# Designing a minibinder against a PemK-like protein

The target, a PemK-like protein from Rhodobacterales (possibly one domain of it): MTDSDTPKIGQVWRYPYLWSHEADAGRIEGAKQRPTAVSLLTTNKEGEDVVMLVPLTTLDPAGNPFAVKVPETELRRAGLDPAVQAWVIANEYNFEAYKRTYYLEPGAHQGQFSSMFIKLVQGKMVEAIKSRKAKGVSRN

The starting binder, 77 residues long: QRLITQAFVVKLEDDDTGEEVYLLIVATPRNNPNTYDFALIESDGKKVENVRIEDGYLYYTVDGVEYRIPTDDPRLQ

Modelled complex:
Amino acid sequence: MTDSDTPKIGQVWRYPYLWSHEADAGRIEGAKQRPTAVSLLTTNKEGEDVVMLVPLTTLDPAGNPFAVKVPETELRRAGLDPAVQAWVIANEYNFEAYKRTYYLEPGAHQGQFSSMFIKLVQGKMVEAIKSRKAKGVSRN
Amino acid sequence: QRLITQAFVVKLEDDDTGEEVYLLIVATPRNNPNTYDFALIESDGKKVENVRIEDGYLYYTVDGVEYRIPTDDPRLQ
């Protein structure tokens, strides 16, 4: 993986995101590529570099307090159509030790959220984790 | 068989102070080995080091003091 392909916080990638309910039903592959944001870069207990990813959706997530509406300016930064409403879902994640996987494909990076917006998303993630409302899928 | 809790040290930046804030995030296996519930272990934002899981315990160090917590502790379930 080259430096240009290394995930950076705020980047939006086309990623084969696997929803938690799909994984619970036994699926191991995402149904399609979808816009997915790099929300956190961290390390696991083995010292490996781990990315935590949040999905974007255009389906109105009414009733989900951890959904963050994406402003038009941030849609443009992300390489998305600003005429189409979208939300980041901050209470479920895919995560992987990305140096051992190939889901972050070269050329799939389509844009990057501002640091202000991704920090808002991170805050919602922390709220969800503290309240025990967050779940995720390992892609390793 | 993977039945092991996973742990992540996350570094964030406080918007107001610009200081680094550290979080220890723990992922506990759910009904299959690929899905997890998340919990936070409070470190008061301090740096977290030497994270490991051995013999059913999560170990971590804050300010030179080592702590341990059972992976089945209610705070992580």

The site combines strands, helices and loops. The binder's first strand pairs with the target's backbone around Thr43 and Lys45, and its third strand with Ala134 and Gly136. Between these edges, the target's Leu40, Met52, Tyr93, Phe95 and Ile129 form a hydrophobic patch, bordered by the charges of Asp24, Lys119, Lys130 and Arg132.

All structures and binding effects here are computed, so treat them as plausible estimates that nobody has measured. Each candidate makes one mutation in the running best and is compared with it.

## The hydrophobic patch and its rim

The first candidate has glutamine in place of the binder's Asp15, and it scores level with the starting design. In this loop, aspartate forms a salt bridge with the target's Lys119, which the neutral glutamine only grazes. The charge pair seems to add little, perhaps because the binder's Glu13 also reaches that lysine. Asp15 stays.

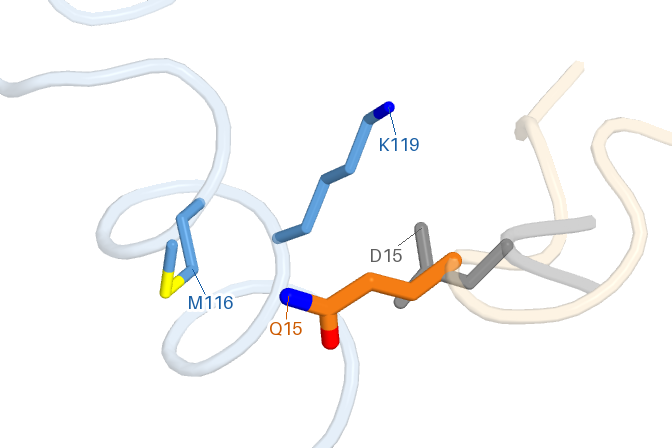
Glutamine in place of Asp15 near the target's Met116 and Lys119, with the old side chain gray, the new one orange and target residues blue. Here and below, any dashes link polar atoms that lie close in one sampled model; the discussion ignores those that don't recur across predictions.

Phenylalanine in place of Ile25, on the binder's second strand, is predicted to boost binding. Isoleucine packs only against the target's Ile129, whereas the ring also reaches its Leu40 and Met52. Nearby, the binder's Leu12 and Leu23 settle against the target's Gln122 and Val126. The larger side chain probably fills hydrophobic space that isoleucine leaves open. This candidate becomes the running best.

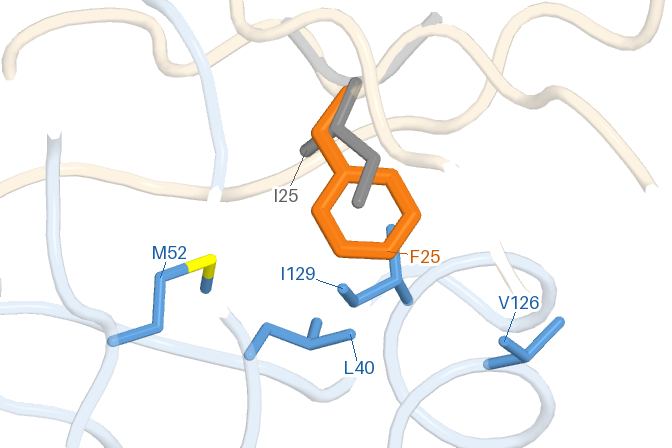
Phenylalanine in place of Ile25, with the target's Leu40, Met52, Val126 and Ile129.

With glutamate in place of Asp37 on the binder's third strand, the score hardly moves. Aspartate brushes the target's Arg132, Ala134 and Lys135, and glutamate brushes just the arginine and alanine. Despite the positive charges nearby, the longer acid finds no salt bridge, and it is not kept.

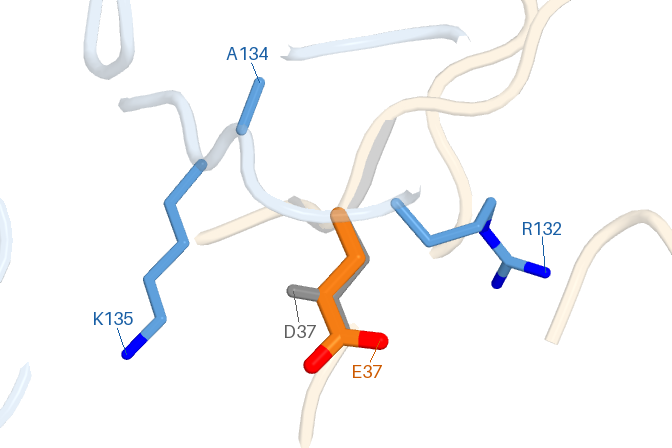
Glutamate in place of Asp37, with the target's Arg132, Ala134 and Lys135.

Methionine in place of the binder's Leu40 is predicted to leave binding much as it is. Leucine lies against the target's Lys130, and the flexible methionine adds a contact with Val126 on the same helix. Either nonpolar side chain appears to serve here, so leucine remains.

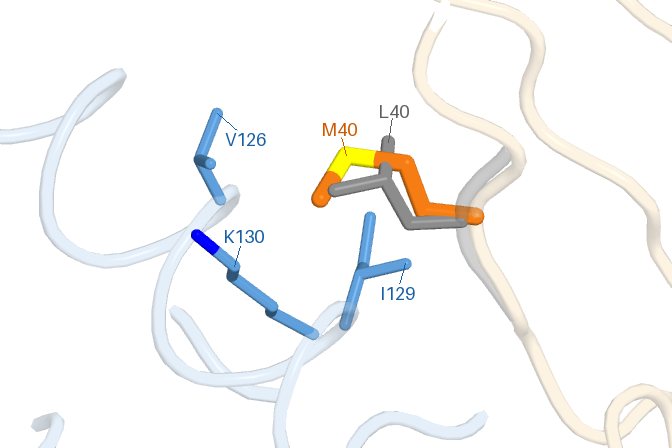
Methionine in place of the binder's Leu40, with the target's Val126, Ile129 and Lys130.

## The third strand and the surrounding charges

A candidate with arginine in place of the binder's Phe38 scores far below the running best and is discarded. Phenylalanine nestles among the target's Met52, Tyr93, Phe95, Ile129 and residues 134 to 136, while its backbone hydrogen-bonds to Arg132 and Ala134. Arginine loses all of this and ends up near the like charge of Arg132.

The binder's first strand also loses its backbone bonds to the target's Thr43 and Lys45, and its Phe25 leaves the target's Leu40. Burying a charge in this pocket would be costly, which likely explains why the wider interface shifts.

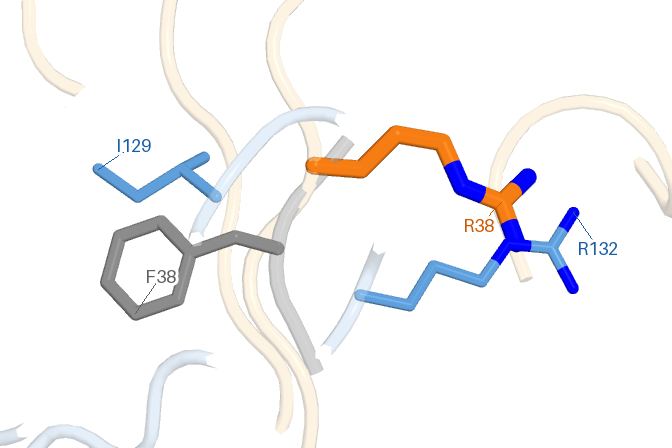
Arginine in place of Phe38, with the old binder laid onto the new pose and the target's Ile129 and Arg132 drawn.

Histidine in place of Arg30, in a binder loop, makes no real difference to the score. Arginine forms a salt bridge with the target's Asp24 but also lies against the positive Lys135, and histidine makes no lasting contact. The binder's Thr35 trades the target's Ala23 for Ser20, and the backbone bond from binder Asn34 to target Ser138 goes. Losing an attraction and a repulsion together may roughly cancel out. Arg30 is retained.

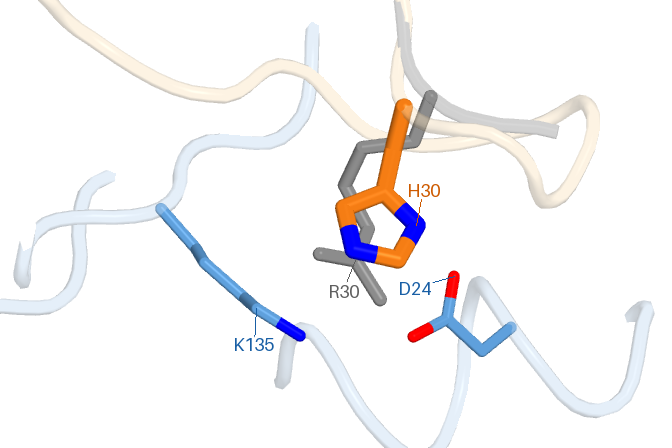
Histidine in place of Arg30, with the target's Asp24 and Lys135.

Glutamine in place of the binder's Glu42 is expected to bind about equally well. This loop residue gives up its salt bridge with the target's Lys130 and gains nothing in return. Charge pairs at an edge are often worth little because water solvates both partners well. The running best is unchanged.

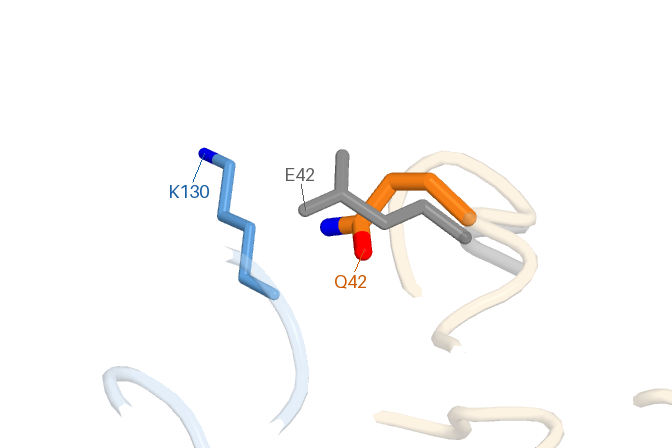
Glutamine in place of Glu42, with the target's Lys130.

Leucine in place of Glu13, on the binder's first strand, also scores on a par with the running best and is set aside. Glutamate both packs against the target's Lys119 and pairs with its charge, while leucine makes only glancing contact. Either acid near this lysine can apparently go on its own, though no candidate removes both.

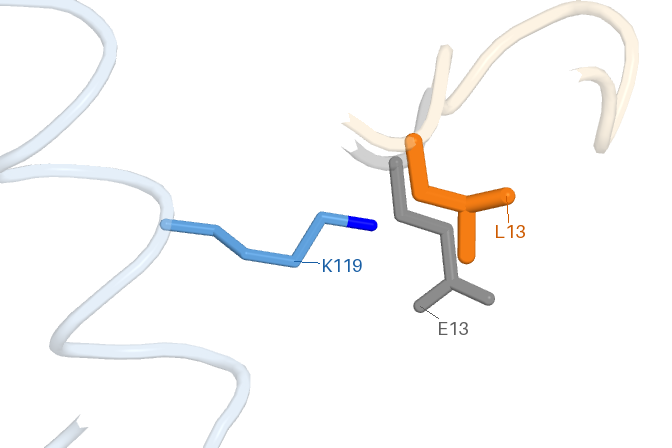
Leucine in place of Glu13, with the target's Lys119.

With histidine in place of Phe38, the binder is expected to be much weaker. The smaller, more polar ring hydrogen-bonds to the target's Tyr93 and packs against Tyr93 and Ile129, but loses Met52, Phe95 and the bonds to Arg132 and Ala134. The first strand again loses its pairing with the target's Thr43 and Lys45. Taken with the arginine result, this suggests that the pocket needs nonpolar bulk, for which a hydrogen bond is a poor substitute. Phe38 stays.

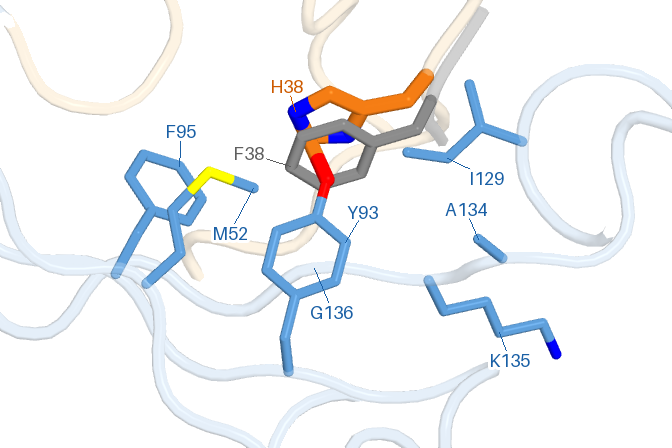
Histidine in place of Phe38, with the target's Met52, Tyr93, Phe95, Ile129, Ala134, Lys135 and Gly136.

## The flanks of the interface

Valine in place of Ile53, on the binder's fourth strand, is predicted to diminish binding sharply. Isoleucine rests against the target's Lys45, but the valine candidate cannot be placed reliably on the target, so it has no contacts to compare. One small contact hardly explains such a drop. The missing methylene might matter to the binder's own packing, though that is a guess. The mutation is rejected.

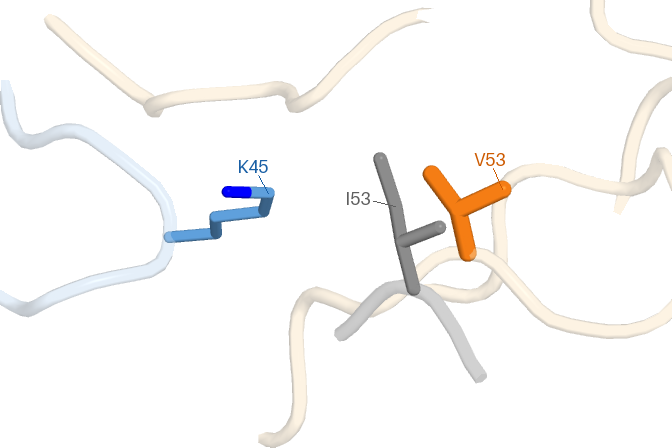
Valine in place of Ile53 near the target's Lys45, with the variant laid onto the earlier design's pose.

The score holds steady with isoleucine in place of the binder's Leu12. From the first strand, leucine packs against the target's Gln122, while its isomer lightly touches Leu40, Gln122 and Val126. Exact shape seems to matter little between these two, and leucine is kept.

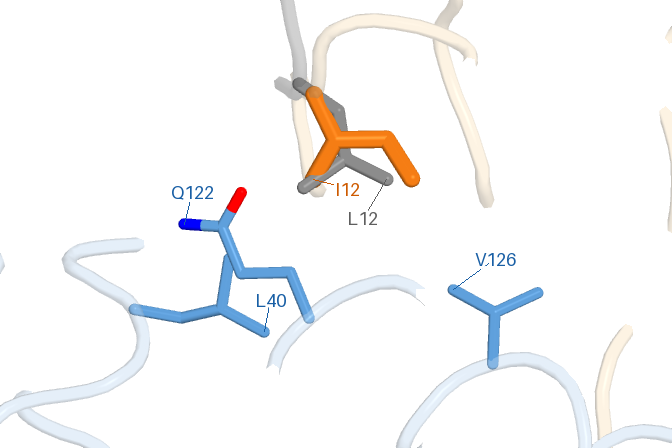
Isoleucine in place of Leu12, with the target's Leu40, Gln122 and Val126.

Aspartate in place of the binder's Thr35 scores far below the running best. Threonine, at the start of the third strand, packs against the target's Ala23 and hydrogen-bonds to its Asp24. With aspartate, no dependable binding arrangement emerges. A plausible reason is that it puts one negative charge beside another, and aspartate also suits strands less well than threonine does. Thr35 remains.

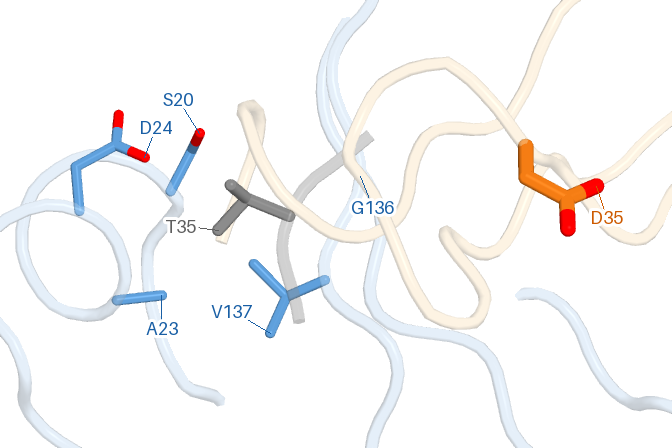
Aspartate in place of Thr35, with the variant laid onto the earlier design's pose and the target's Ser20, Ala23, Asp24, Gly136 and Val137 drawn.

Predicted binding is essentially unchanged by valine in place of Leu23 on the binder's second strand. The shorter side chain no longer reaches the target's Val126, and the binder's Leu40 slips off the target's Lys130. These contacts with the helix look dispensable, but valine offers no gain and is not adopted.

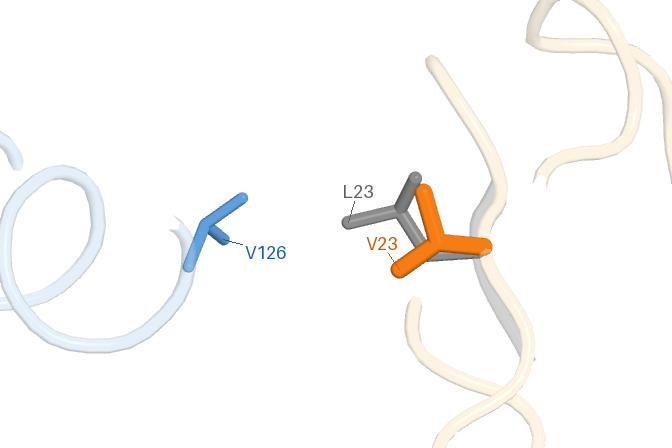
Valine in place of Leu23, with the target's Val126.

Isoleucine in place of Leu76, near the binder's C-terminus, scores about even and is passed over. Both side chains merely skim the target's Arg132, so changing the branching has little to act on.

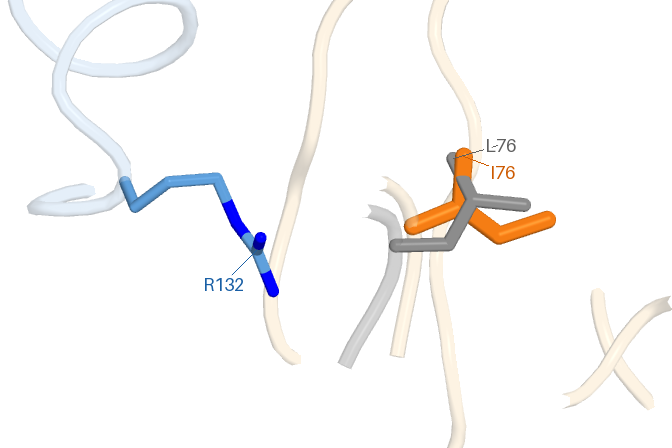
Isoleucine in place of Leu76, with the target's Arg132.

## The first strand and the loop after the third

Tryptophan in place of the binder's Ala7 is predicted neither to boost nor to diminish binding. Alanine makes a backbone hydrogen bond with the target's Lys45, and tryptophan packs against that lysine instead. The binder's Phe8, Val9 and Ile53 lose contacts with the target's Asn44, Thr43 and Lys45, respectively. The ring may compensate for the loosened strand pairing. Ile53 can evidently lose its lysine contact without harm, which suggests that valine's effect there has another cause. Ala7 stays.

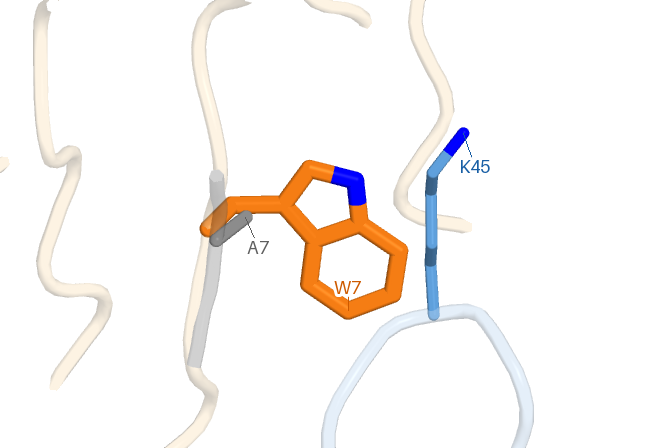
Tryptophan in place of Ala7, with the target's Lys45.

A candidate with valine in place of the binder's Ser43 is expected to be a stronger binder, and it becomes the running best. Neither residue makes steady contact with the target from this loop. The binder's Leu12, Leu23 and Tyr36 even lose their packing on the target's Gln122, Val126 and Ser138, so the contacts do not explain the gain. Valine may help the binder's own fold at the end of the third strand.

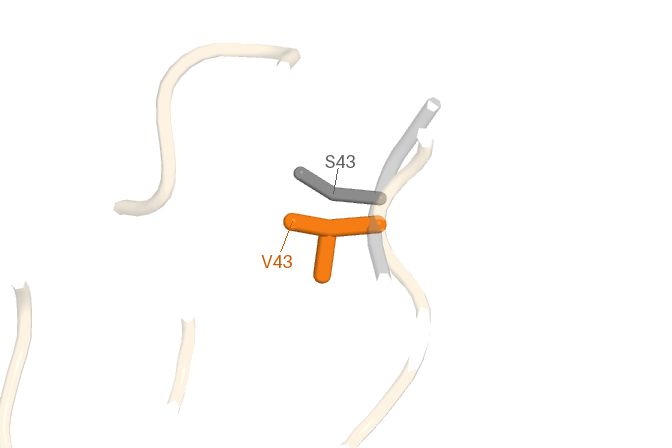
Valine in place of Ser43, with no target residue close enough to draw.

Glutamine in place of the binder's Glu42, now beside Val43, scores about the same as the new running best. The salt bridge with the target's Lys130 again disappears with no replacement, strengthening the case that it is optional. Glu42 is retained.

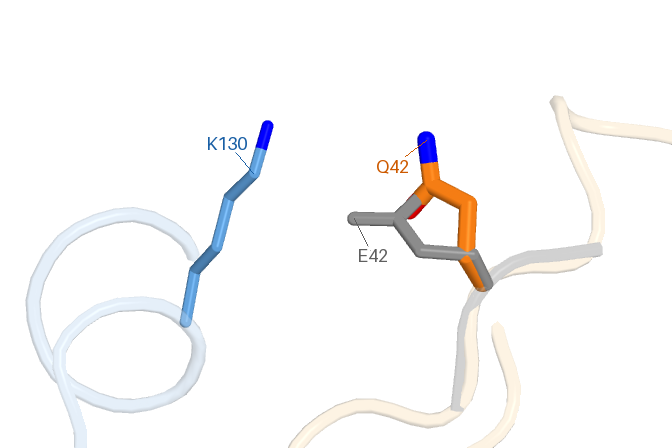
Glutamine in place of Glu42, with the target's Lys130.

Glycine in place of the binder's Ala7 leaves predicted binding about where it is and is not carried forward. The backbone bond with the target's Lys45 survives, since it needs no side chain. The binder's Val51 and Leu23 pick up the target's Lys45 and Val126, while its Phe8 leaves Thr42. With glycine, alanine and tryptophan scoring alike, this position seems tolerant of size.

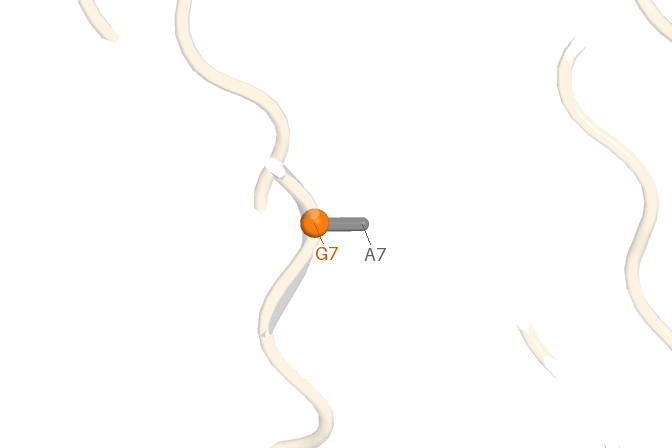
Glycine in place of Ala7, with no target residue close enough to draw.

## What this target wants from a binder

The best design carries phenylalanine in place of Ile25 and valine in place of Ser43. It scores above the start, and its interface is modelled with confidence.

Its sequence: QRLITQAFVVKLEDDDTGEEVYLLFVATPRNNPNTYDFALIEVDGKKVENVRIEDGYLYYTVDGVEYRIPTDDPRLQ

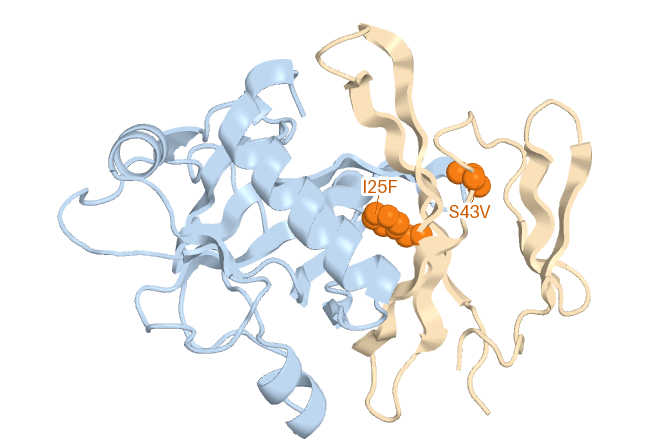
The final complex, with the target pale blue, the binder pale orange and the side chains that differ from the start as orange spheres.

The predictions favor large nonpolar rings on the target's hydrophobic patch. The binder's Phe38 fills the pocket around Met52, Tyr93, Phe95 and Ile129, and its Phe25 extends the cover to the target's Leu40. Binder Phe8 and Tyr36 also pack on the target's Phe95, though neither is varied here. Backbone pairing frames this core, joining binder residues 7 and 9 to the target's Lys45 and Thr43, and residues 34, 36 and 38 to its Ser138, Gly136 and Ala134.

They also favor threonine at binder position 35, isoleucine at 53 and valine at 43, the last two for reasons the contacts leave unclear. The salt bridges on the rim can each be removed singly at little predicted cost. The changes to avoid, by these predictions, are a charged or polar side chain at 38, an acid at 35 beside the target's Asp24, and shortening Ile53 to valine.